# Editing a nanobody against a Thioalkalivibrio Tat pathway signal sequence domain protein

Target, a Tat pathway signal sequence domain protein from Thioalkalivibrio: MHLPGRSIRILIAGLFVFGLSGNAAAEADPEISVQLNKLEADGDDCRAHLVLENALGEALESFQLDMVVFDKEGVIQRRTAVELAPLREGSTSVRAFRMPDTDCDGIGRILINEIAACEGPEGAIEGCVDRLEIESLADVPLIR

Starting nanobody, numbered sequentially along the chain: EVQLVESGGGLVQAGGSLRLSCVASGITISGLLMAWYRQPPGNERDWVATIASDGTSYADSVKGRFTVSRDNAKNTLYLQMNSLEPEDTATYYCWDQYNQIWGQGTLVTVSS

Backbone model:
């Protein structure tokens, strides 16, 4: 004796509508923001100003970037590693560094080639590359 | 001309303490990101500690034993090293991140 299966259609439709809509709330993922804020001439050197925002949900004890500076013709002029930590959770920090013998007006773009270190209080933080947001307010693009 | 000169290294028994100094000239170090690194004999240079305007950080191997600080009036960076272990034996270097300049180093030897 088979019972008719008539009620399945009604319940399935109602359940899917409510369940799917209620479960898909999106939250912004935590991230690290690196902004090239300014390039400033300093004699024969170029001074870079970075603004960093740490929204990872934990402090950064070490955050090192391998950076490559290209001229306006796309030729590598300089490669440097910079340490940007300590960065407290939820903080905005300004870091500056000088590039010796580098003409700011001759820079075409700056590449973040690698995150050389991304360490929190408990050791290496996984997935920092995927959580990095970059921008430039200078006339020079910051790229990855 | 910017110069960093480290001092305070020497021979110390395990469990002992030392304070390293890095005197800067040609710059004012107040507010700059500065760091200590060390190079064990026959090995690569390792990060030890960083001080910036808004905080400090330490490598795991030295947390709770080492303290980085600075005296802005003396334009001097310090590394207080306590509970020293033979593995802390290295040449210690001061680093000025802003100017991308190293000091010449000071040797620390920790005997067992």
């Amino acid at each position: 004796m088979h019972l008719p299966g008539r009620s399945i259609r009604i319940l399935i439709a109602g359940l899917f509508v409510f369940g799917l809509s209620g479960n898909a709330a999106a939250e912004a993922d935590p991230e690290i923001s690196v902004q090239l804020n300014k390039l400033e001439a300093d004699g024969d050197d170029c001074r870079a100003h970075l603004v960093l925002e740490n929204a990872l949900g934990e402090a950064l004890e070490s955050f090192q970037l391998d950076m490559v500076v290209f001229d306006k013709e796309g030729v590598i002029q300089r490669r440097t590693a910079v340490e940007l930590a300590p960065l407290r959770e939820g903080s905005t920090s300004v870091r500056a560094f000088r590039m010796p013998d580098t003409d700011c007006d001759g820079i075409g773009r700056i590449l973040i080639n690698e995150i050389a270190a991304c360490e929190g209080p408990e050791g290496a933080i996984e997935g920092c590359v995927d959580r990095l947001e970059i921008e430039s307010l200078a006339d020079v693009p910051l790229i990855r | 001309e910017v110069q960093l000169v480290e001092s305070g290294g020497g021979l110390v028994q395990a469990g002992g303490s030392l304070r390293l100094s890095c005197v800067a000239s040609g710059i004012t170090i107040s507010g700059l990101l500065m760091a200590w690194y060390r190079q064990p004999p026959g090995n690569e240079r390792d990060w030890v500690a960083t001080i910036a305007s808004d905080g400090t950080s330490y490598a795991d191997s030295v947390k709770g034993r080492f303290t980085v600080s600075r005296d802005n009036a003396k334009n001097t960076l310090y590394l207080q090293m306590n509970s020293l272990e033979p593995e802390d034996t290295a040449t210690y270097y001061c680093w000025d991140q802003y100017n991308q300049i190293w000091g010449q180093g000071t040797l620390v030897t920790v005997s067992s």

All structures and binding outcomes here come from computation, with nothing measured experimentally.

## Mutant 1: position 97

The edit was Q to S at position 97, in the binder's CDR3, where glutamine had rested against V82 on a target strand.

Predicted binding improved, and this mutant became the working design. Serine hydrogen-bonded to the backbone of target E83, while binder Q100 gained packing against target T80. A short polar side chain may have found a backbone partner more easily than the long, flexible glutamine.

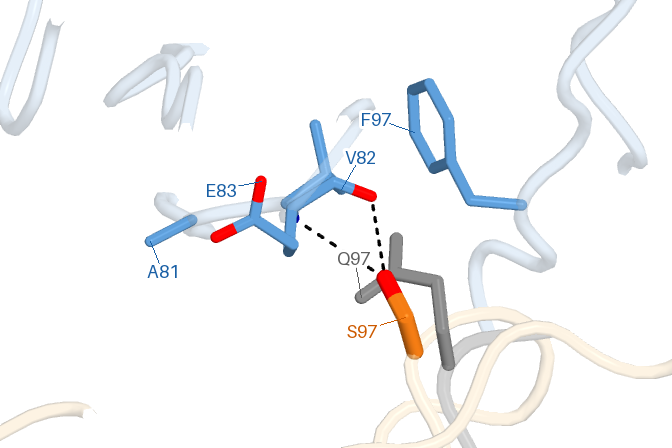
Q to S at position 97 near target V82, E83 and F97, with the old side chain gray, the new one orange and the target's residues blue. Each close-up shows one of several predicted models, with close polar atoms joined by dashes; the text counts only contacts that most of the models share.

## Mutant 2: positions 58 and 97

Two edits came together: Y to W at position 58 in CDR2, and S to L at position 97. The tyrosine had only grazed target E61, and the serine had bonded to the target's E83 backbone.

The calculation favored the pair, and both were carried into the working design. W58 remained marginal, but L97 nestled against target V82, L84, R95 and F97. Binder W95 gained packing on target V82 and E83, although binder K63 lost its bond to the target's P121 backbone. Covering a largely nonpolar patch with leucine was the likelier source of the gain, though this mutant alone could not separate the edits.

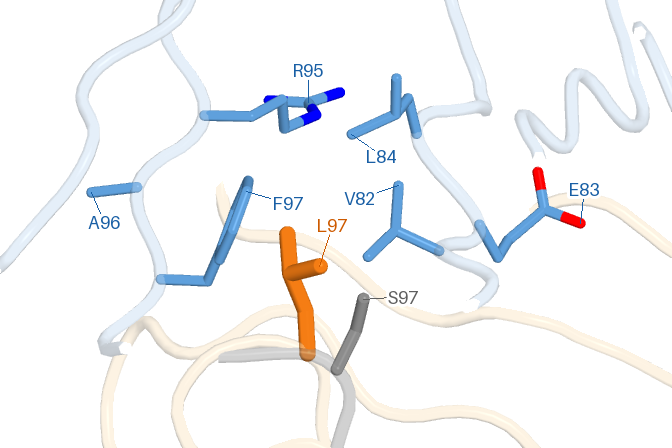
S to L at position 97, with target V82, L84, R95 and F97.

## Mutant 3: positions 33 and 57

This mutant combined L to D at position 33 in CDR1 with S to M at position 57 in CDR2. Leucine had lain against target L84 and R95. Serine had touched target E61 and hydrogen-bonded to its backbone.

Predicted binding fell sharply. D33 formed a salt bridge with target R95, and M57 lay against target P86 and R88, but the nanobody shifted. Binder W47 left target S62, and binder A52 left target P86. The new salt bridge apparently could not offset the losses, which either edit might have caused.

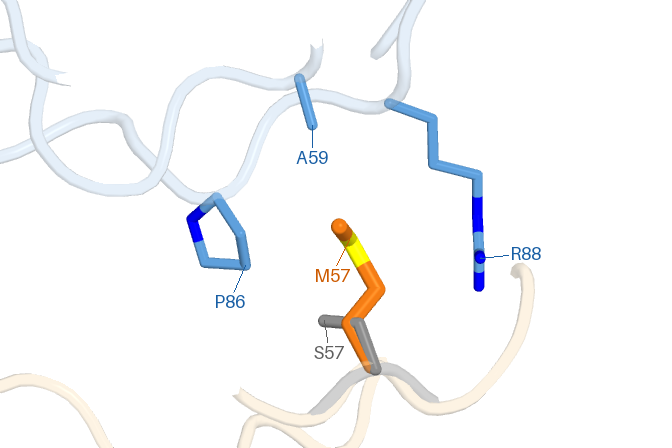
S to M at position 57 near target A59, P86 and R88, with the old binder laid onto the new pose.

## Mutant 4: position 97

The edit L to Q at position 97 restored the starting residue, replacing the leucine that sat among target V82, L84, R95 and F97.

It was strongly disfavored by the calculation. Glutamine touched target V82 and E83 and bonded to the target's A96 backbone, but missed the rest of the patch. Binder W95 also lost its packing. A hydrogen bond seemed a poor exchange for leucine's nonpolar coverage.

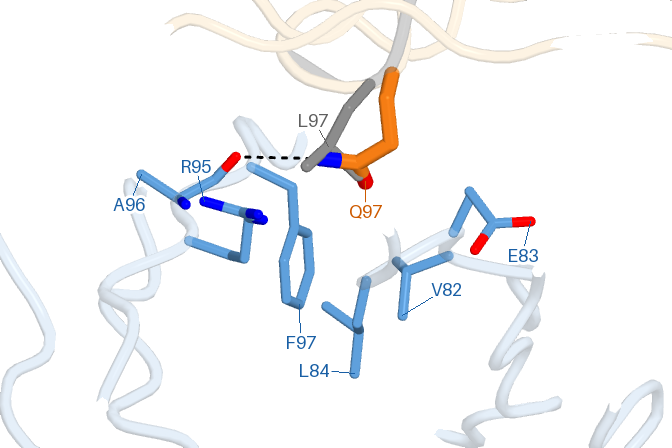
L to Q at position 97, with target V82, E83, L84, A96 and F97.

## Mutant 5: position 97

Next came L to V at position 97, a smaller hydrophobic residue in place of the leucine on the target's V82, L84, R95 and F97 patch.

Predicted binding was greatly reduced, and no reliable binding arrangement emerged. Valine is shorter and branches closer to the backbone, so it may have been unable to reach across the patch.

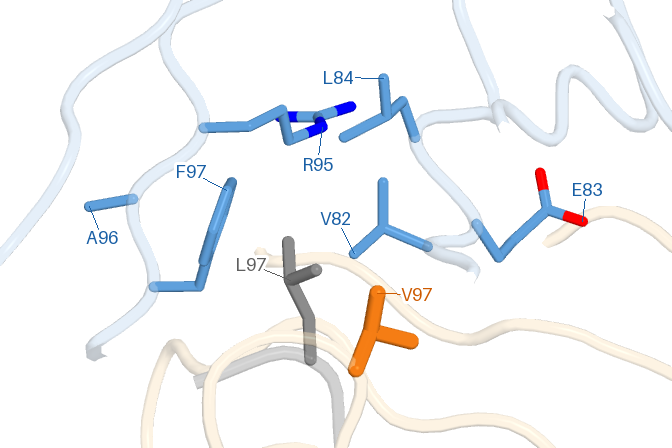
L to V at position 97 near target V82, L84, R95 and F97, with the variant laid onto the earlier design's pose.

## Mutant 6: position 97

With L to F at position 97, an aromatic ring replaced the leucine facing target V82, L84, R95 and F97.

The calculation came down heavily against it and could not place the nanobody with confidence. The large, flat ring may have fitted poorly. Together with valine, this suggested that shape mattered here as well as hydrophobicity.

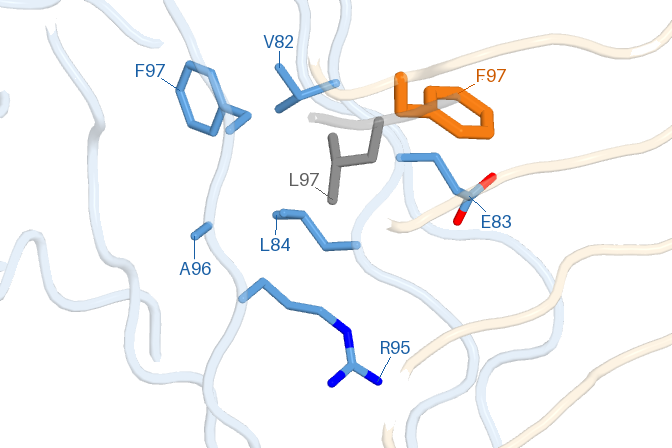
L to F at position 97, with target V82, L84, R95 and F97.

## Mutant 7: position 57

The lone edit was S to H at position 57, where serine had lain against target E61 and bonded to its backbone.

A large drop in predicted binding followed. Histidine only brushed target R88, and the nanobody shifted, pulling binder L33 off target L84, binder W47 off target S62 and binder A52 off target P86. The small hydroxyl side chain probably held CDR2 in a position that the bulkier ring could not preserve.

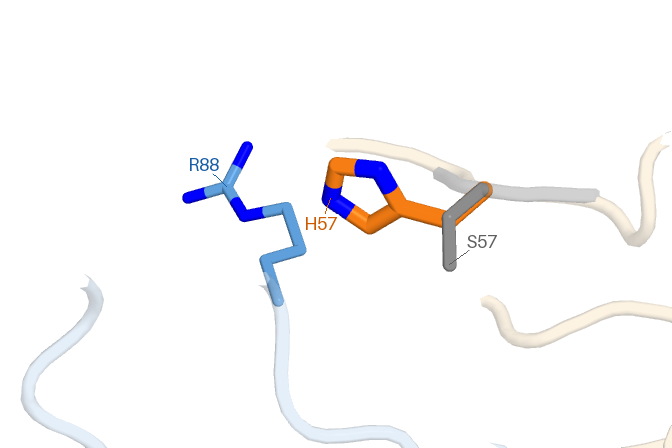
S to H at position 57 near target R88, with the old binder laid onto the new pose.

## Mutant 8: positions 55 and 57

CDR2 received both G to D at position 55 and S to D at position 57. Glycine had lightly touched target P86, while serine had bonded to the target's E61 backbone.

The pair was strongly disfavored, and the modelled placement was uncertain. Aspartate at 57 may have been repelled by target E61, or losing glycine may have strained the loop.

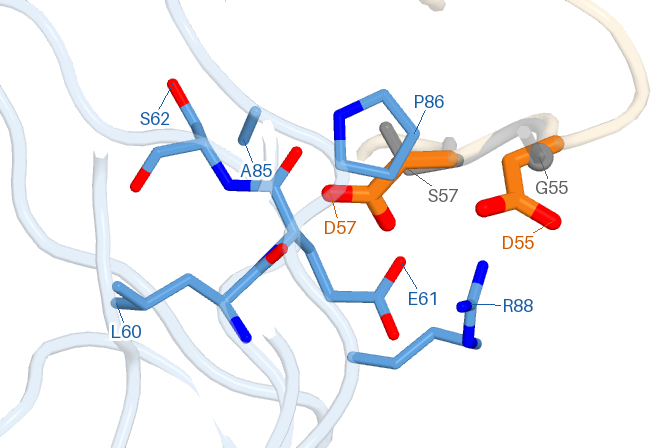
G to D at position 55 and S to D at position 57 near target E61, P86 and R88, with the variant laid onto the earlier design's pose.

## Mutant 9: position 50

The edit T to R at position 50 changed a CDR2 residue that had rested on P86, in a target loop.

Predicted binding was much reduced. Arginine still touched that proline but brought its positive charge close to target R88. Binder S57 lost its backbone partner, and binder W47 and W95 lost packing. Repulsion and added bulk plausibly unsettled the surrounding interface.

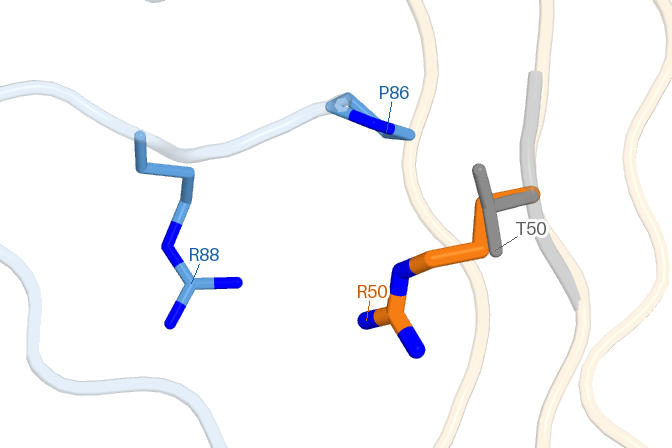
T to R at position 50 near target P86 and R88, with the old binder laid onto the new pose.

## Mutant 10: positions 57 and 100

Here S to D at position 57 accompanied Q to G at position 100 in CDR3. Serine had bonded to the target's E61 backbone. Glutamine had lain against target T80 and V82, hydrogen-bonding to T80 and the target's R98 backbone.

The calculation strongly disfavored this mutant and gave no dependable pose. Glycine has no side chain to replace glutamine's contacts, but the aspartate had also appeared in mutant 8, so the loss could not be assigned to position 100.

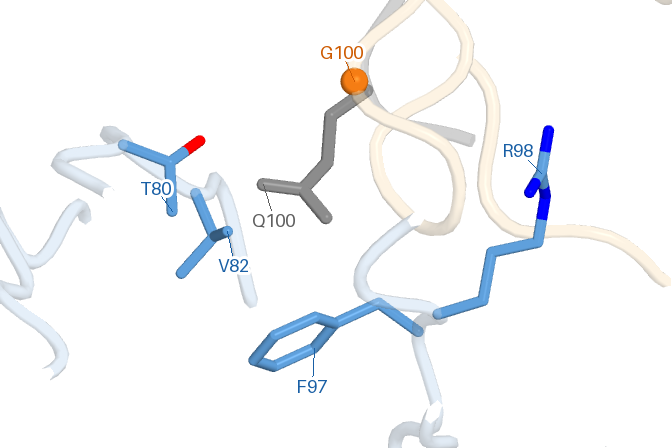
Q to G at position 100 near target T80, V82 and R98, with the variant laid onto the earlier design's pose.

## Mutant 11: positions 33 and 97

The edits were L to M at position 33 and L to A at position 97. Both leucines had touched target L84 and R95, with binder L97 also reaching target V82 and F97.

Predicted binding dropped steeply, and the nanobody had no convincing placement. Alanine probably left much of the patch uncovered, consistent with the valine result. Methionine's own effect remained unknown.

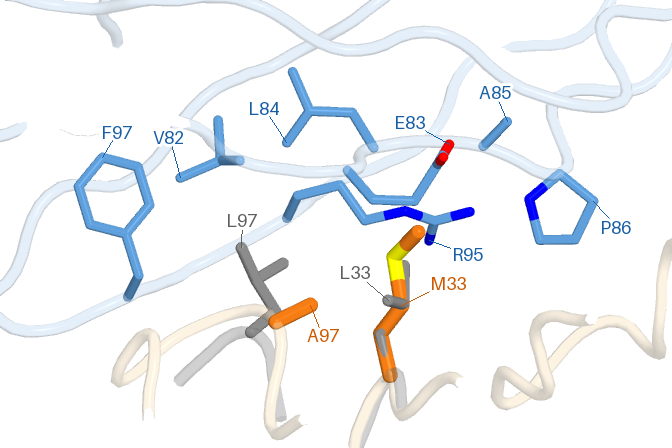
L to M at position 33 and L to A at position 97 near target V82, L84, R95 and F97, with the variant laid onto the earlier design's pose.

## Mutant 12: positions 55 and 100

This mutant paired G to R at position 55 with Q to M at position 100. Glycine had skimmed target P86, and glutamine had supplied packing and hydrogen bonds around target T80, V82 and R98.

It fared far worse in the calculation, with no trustworthy pose. Methionine is similar in size to glutamine but cannot reproduce its amide hydrogen bonds. Arginine may also have been unwelcome near target R88, so either edit could have been responsible.

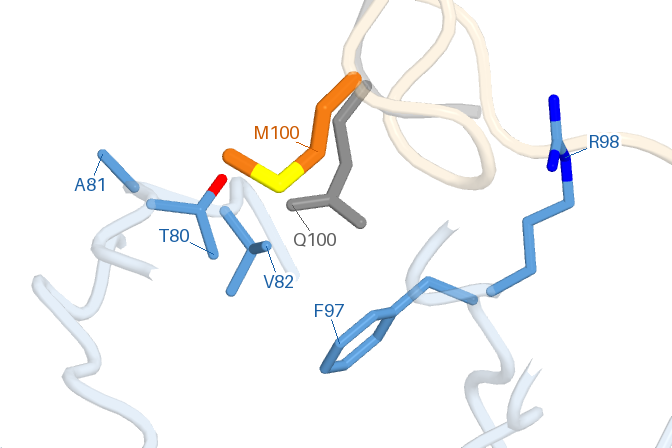
Q to M at position 100 near target T80, V82 and R98, with the variant laid onto the earlier design's pose.

## Mutant 13: positions 52 and 56

The CDR2 edits were A to D at position 52 and T to P at position 56. Alanine had sat against target P86, while threonine had made only glancing contact with target E61 and P86.

Predicted binding was substantially reduced. Neither new residue kept a steady contact, the nanobody shifted, and binder D54 lost its hydrogen bond to target S93. A charge beside the target's proline, or a rigid proline within CDR2, could have displaced the loop.

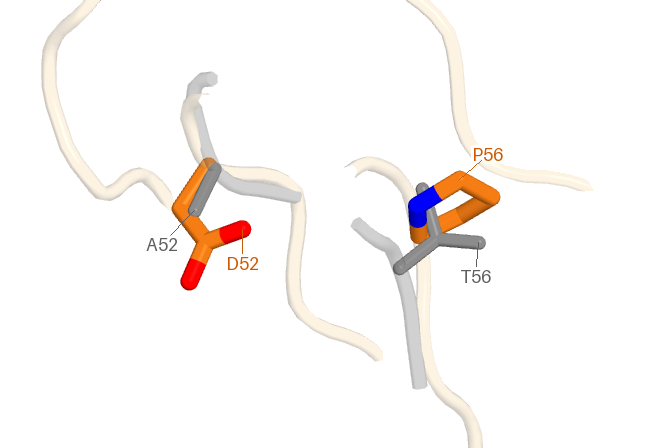
A to D at position 52 and T to P at position 56, with the old binder laid onto the new pose and no target residue close enough to draw.

## Mutant 14: position 98

The edit was Y to N at position 98 in CDR3. Tyrosine had lain against target R47, A96, F97 and R98 and hydrogen-bonded to target D42 and R47. Its backbone had also paired with that of target R98.

The calculation disfavored asparagine by a wide margin, and the pose became uncertain. Although polar, asparagine probably lacked both the ring's packing surface and the reach of its hydroxyl.

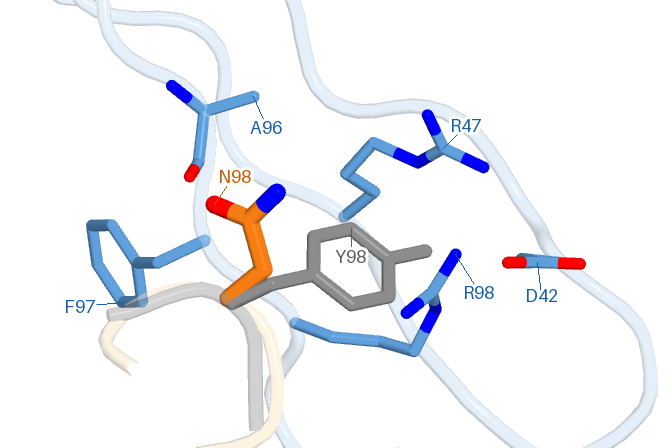
Y to N at position 98, with target D42, R47, A96, F97 and R98.

## Mutant 15: positions 97 and 98

Adjacent residues changed together: L to F at position 97 and Y to D at position 98. Leucine had covered the patch around target V82 and L84, and tyrosine had reached from target R98 to D42 and R47.

Predicted binding was again far lower, without a credible pose. Phenylalanine alone had already caused a large loss. Aspartate did not rescue it despite the nearby target arginines, but its separate effect could not be read.

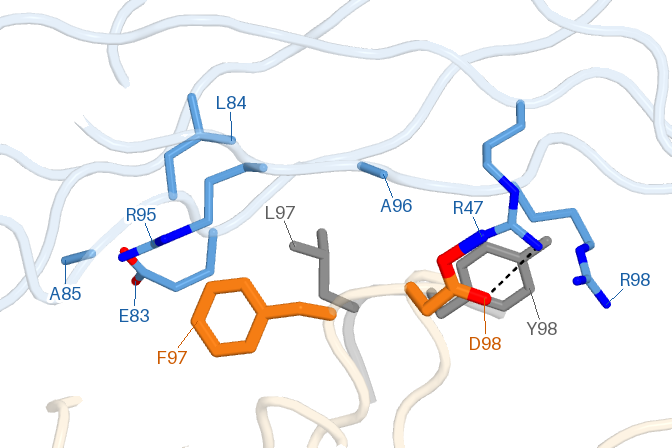
L to F at position 97 and Y to D at position 98, with target R47, L84, R95 and R98.

## Mutant 16: position 97

The edit L to S at position 97 brought back the residue from mutant 1 while keeping binder W58. Leucine had packed against target V82, L84, R95 and F97.

This reversal was strongly disfavored by the calculation. Serine recovered its bond to the target's E83 backbone, but binder W95 lost its packing and binder D54 lost its bond to target S93. With W58 held constant, the comparison isolated leucine's advantage and supported it as the main contributor in mutant 2.

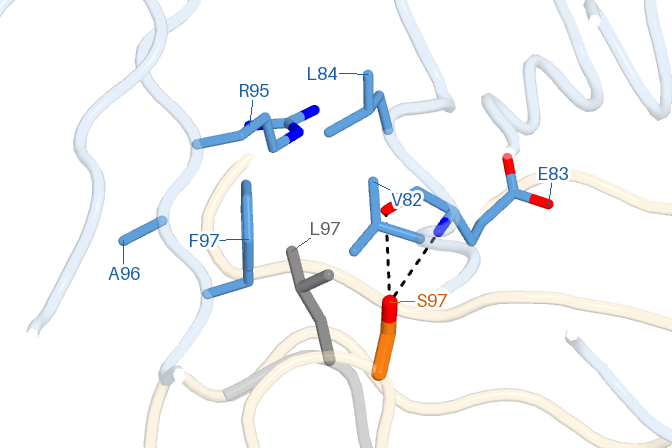
L to S at position 97, with target V82, E83, L84, R95 and F97.

## Mutant 17: position 98

With Y to W at position 98, a larger aromatic residue replaced the tyrosine that had bonded to target D42 and R47 and lain along target A96, F97 and R98.

Predicted binding declined sharply, and no well-defined pose remained. Tryptophan offers a broad ring but no hydroxyl. Alongside asparagine, it suggested that the site suited tyrosine's particular combination of shape and polar tip.

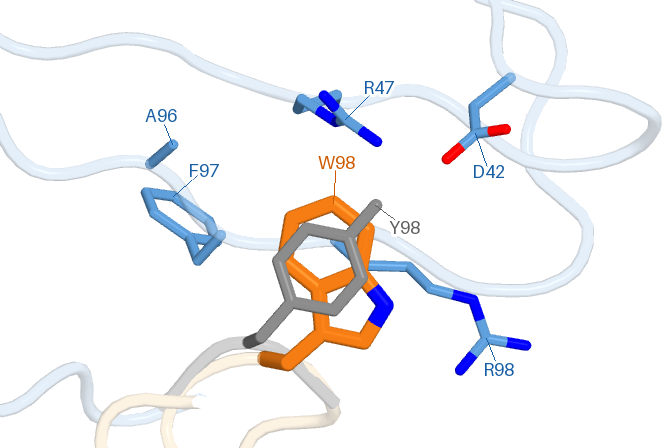
Y to W at position 98, with target D42, R47, A96, F97 and R98.

## What the predictions favor

The best design was mutant 2, carrying Y to W at position 58 and Q to L at position 97 relative to the start. Its predicted binding was greatly improved over the starting nanobody, and its interface was modelled with confidence.

Final sequence: EVQLVESGGGLVQAGGSLRLSCVASGITISGLLMAWYRQPPGNERDWVATIASDGTSWADSVKGRFTVSRDNAKNTLYLQMNSLEPEDTATYYCWDLYNQIWGQGTLVTVSS

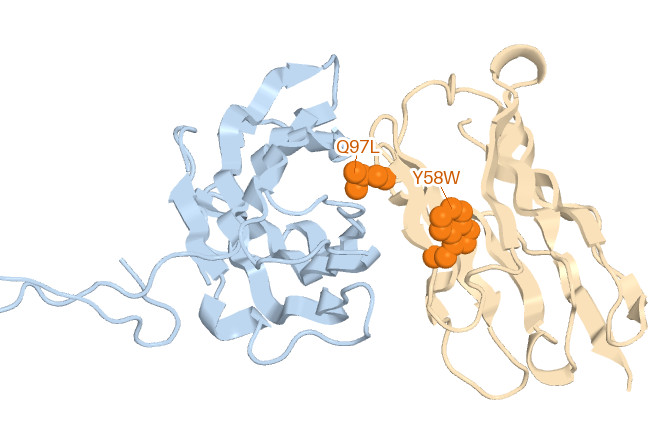
The whole final complex, with the target pale blue, the binder pale orange and the side chains that differ from the start as orange spheres.

In CDR3, the predictions favor leucine at binder position 97, covering target V82, L84, R95 and F97, with binder L33 and W95 packing nearby. Smaller, polar and aromatic replacements all fell short. At binder position 98 they favor tyrosine, whose ring packs against the target while its hydroxyl reaches toward target D42 and R47. Binder Q100 adds hydrogen bonds at target T80 and R98, although it was never changed alone.

In CDR2, they favor compact residues: T50 and A52 against target P86, and S57 bonding to the target's E61 backbone. Binder D54, never edited, supplies a salt bridge to target R95. Binder W58 lies at the margin and has no demonstrated benefit of its own.

The predictions argue against bulk at binder position 57, a long positive side chain near target R88, and trading the fitted nonpolar contact at binder position 97 for a hydrogen bond.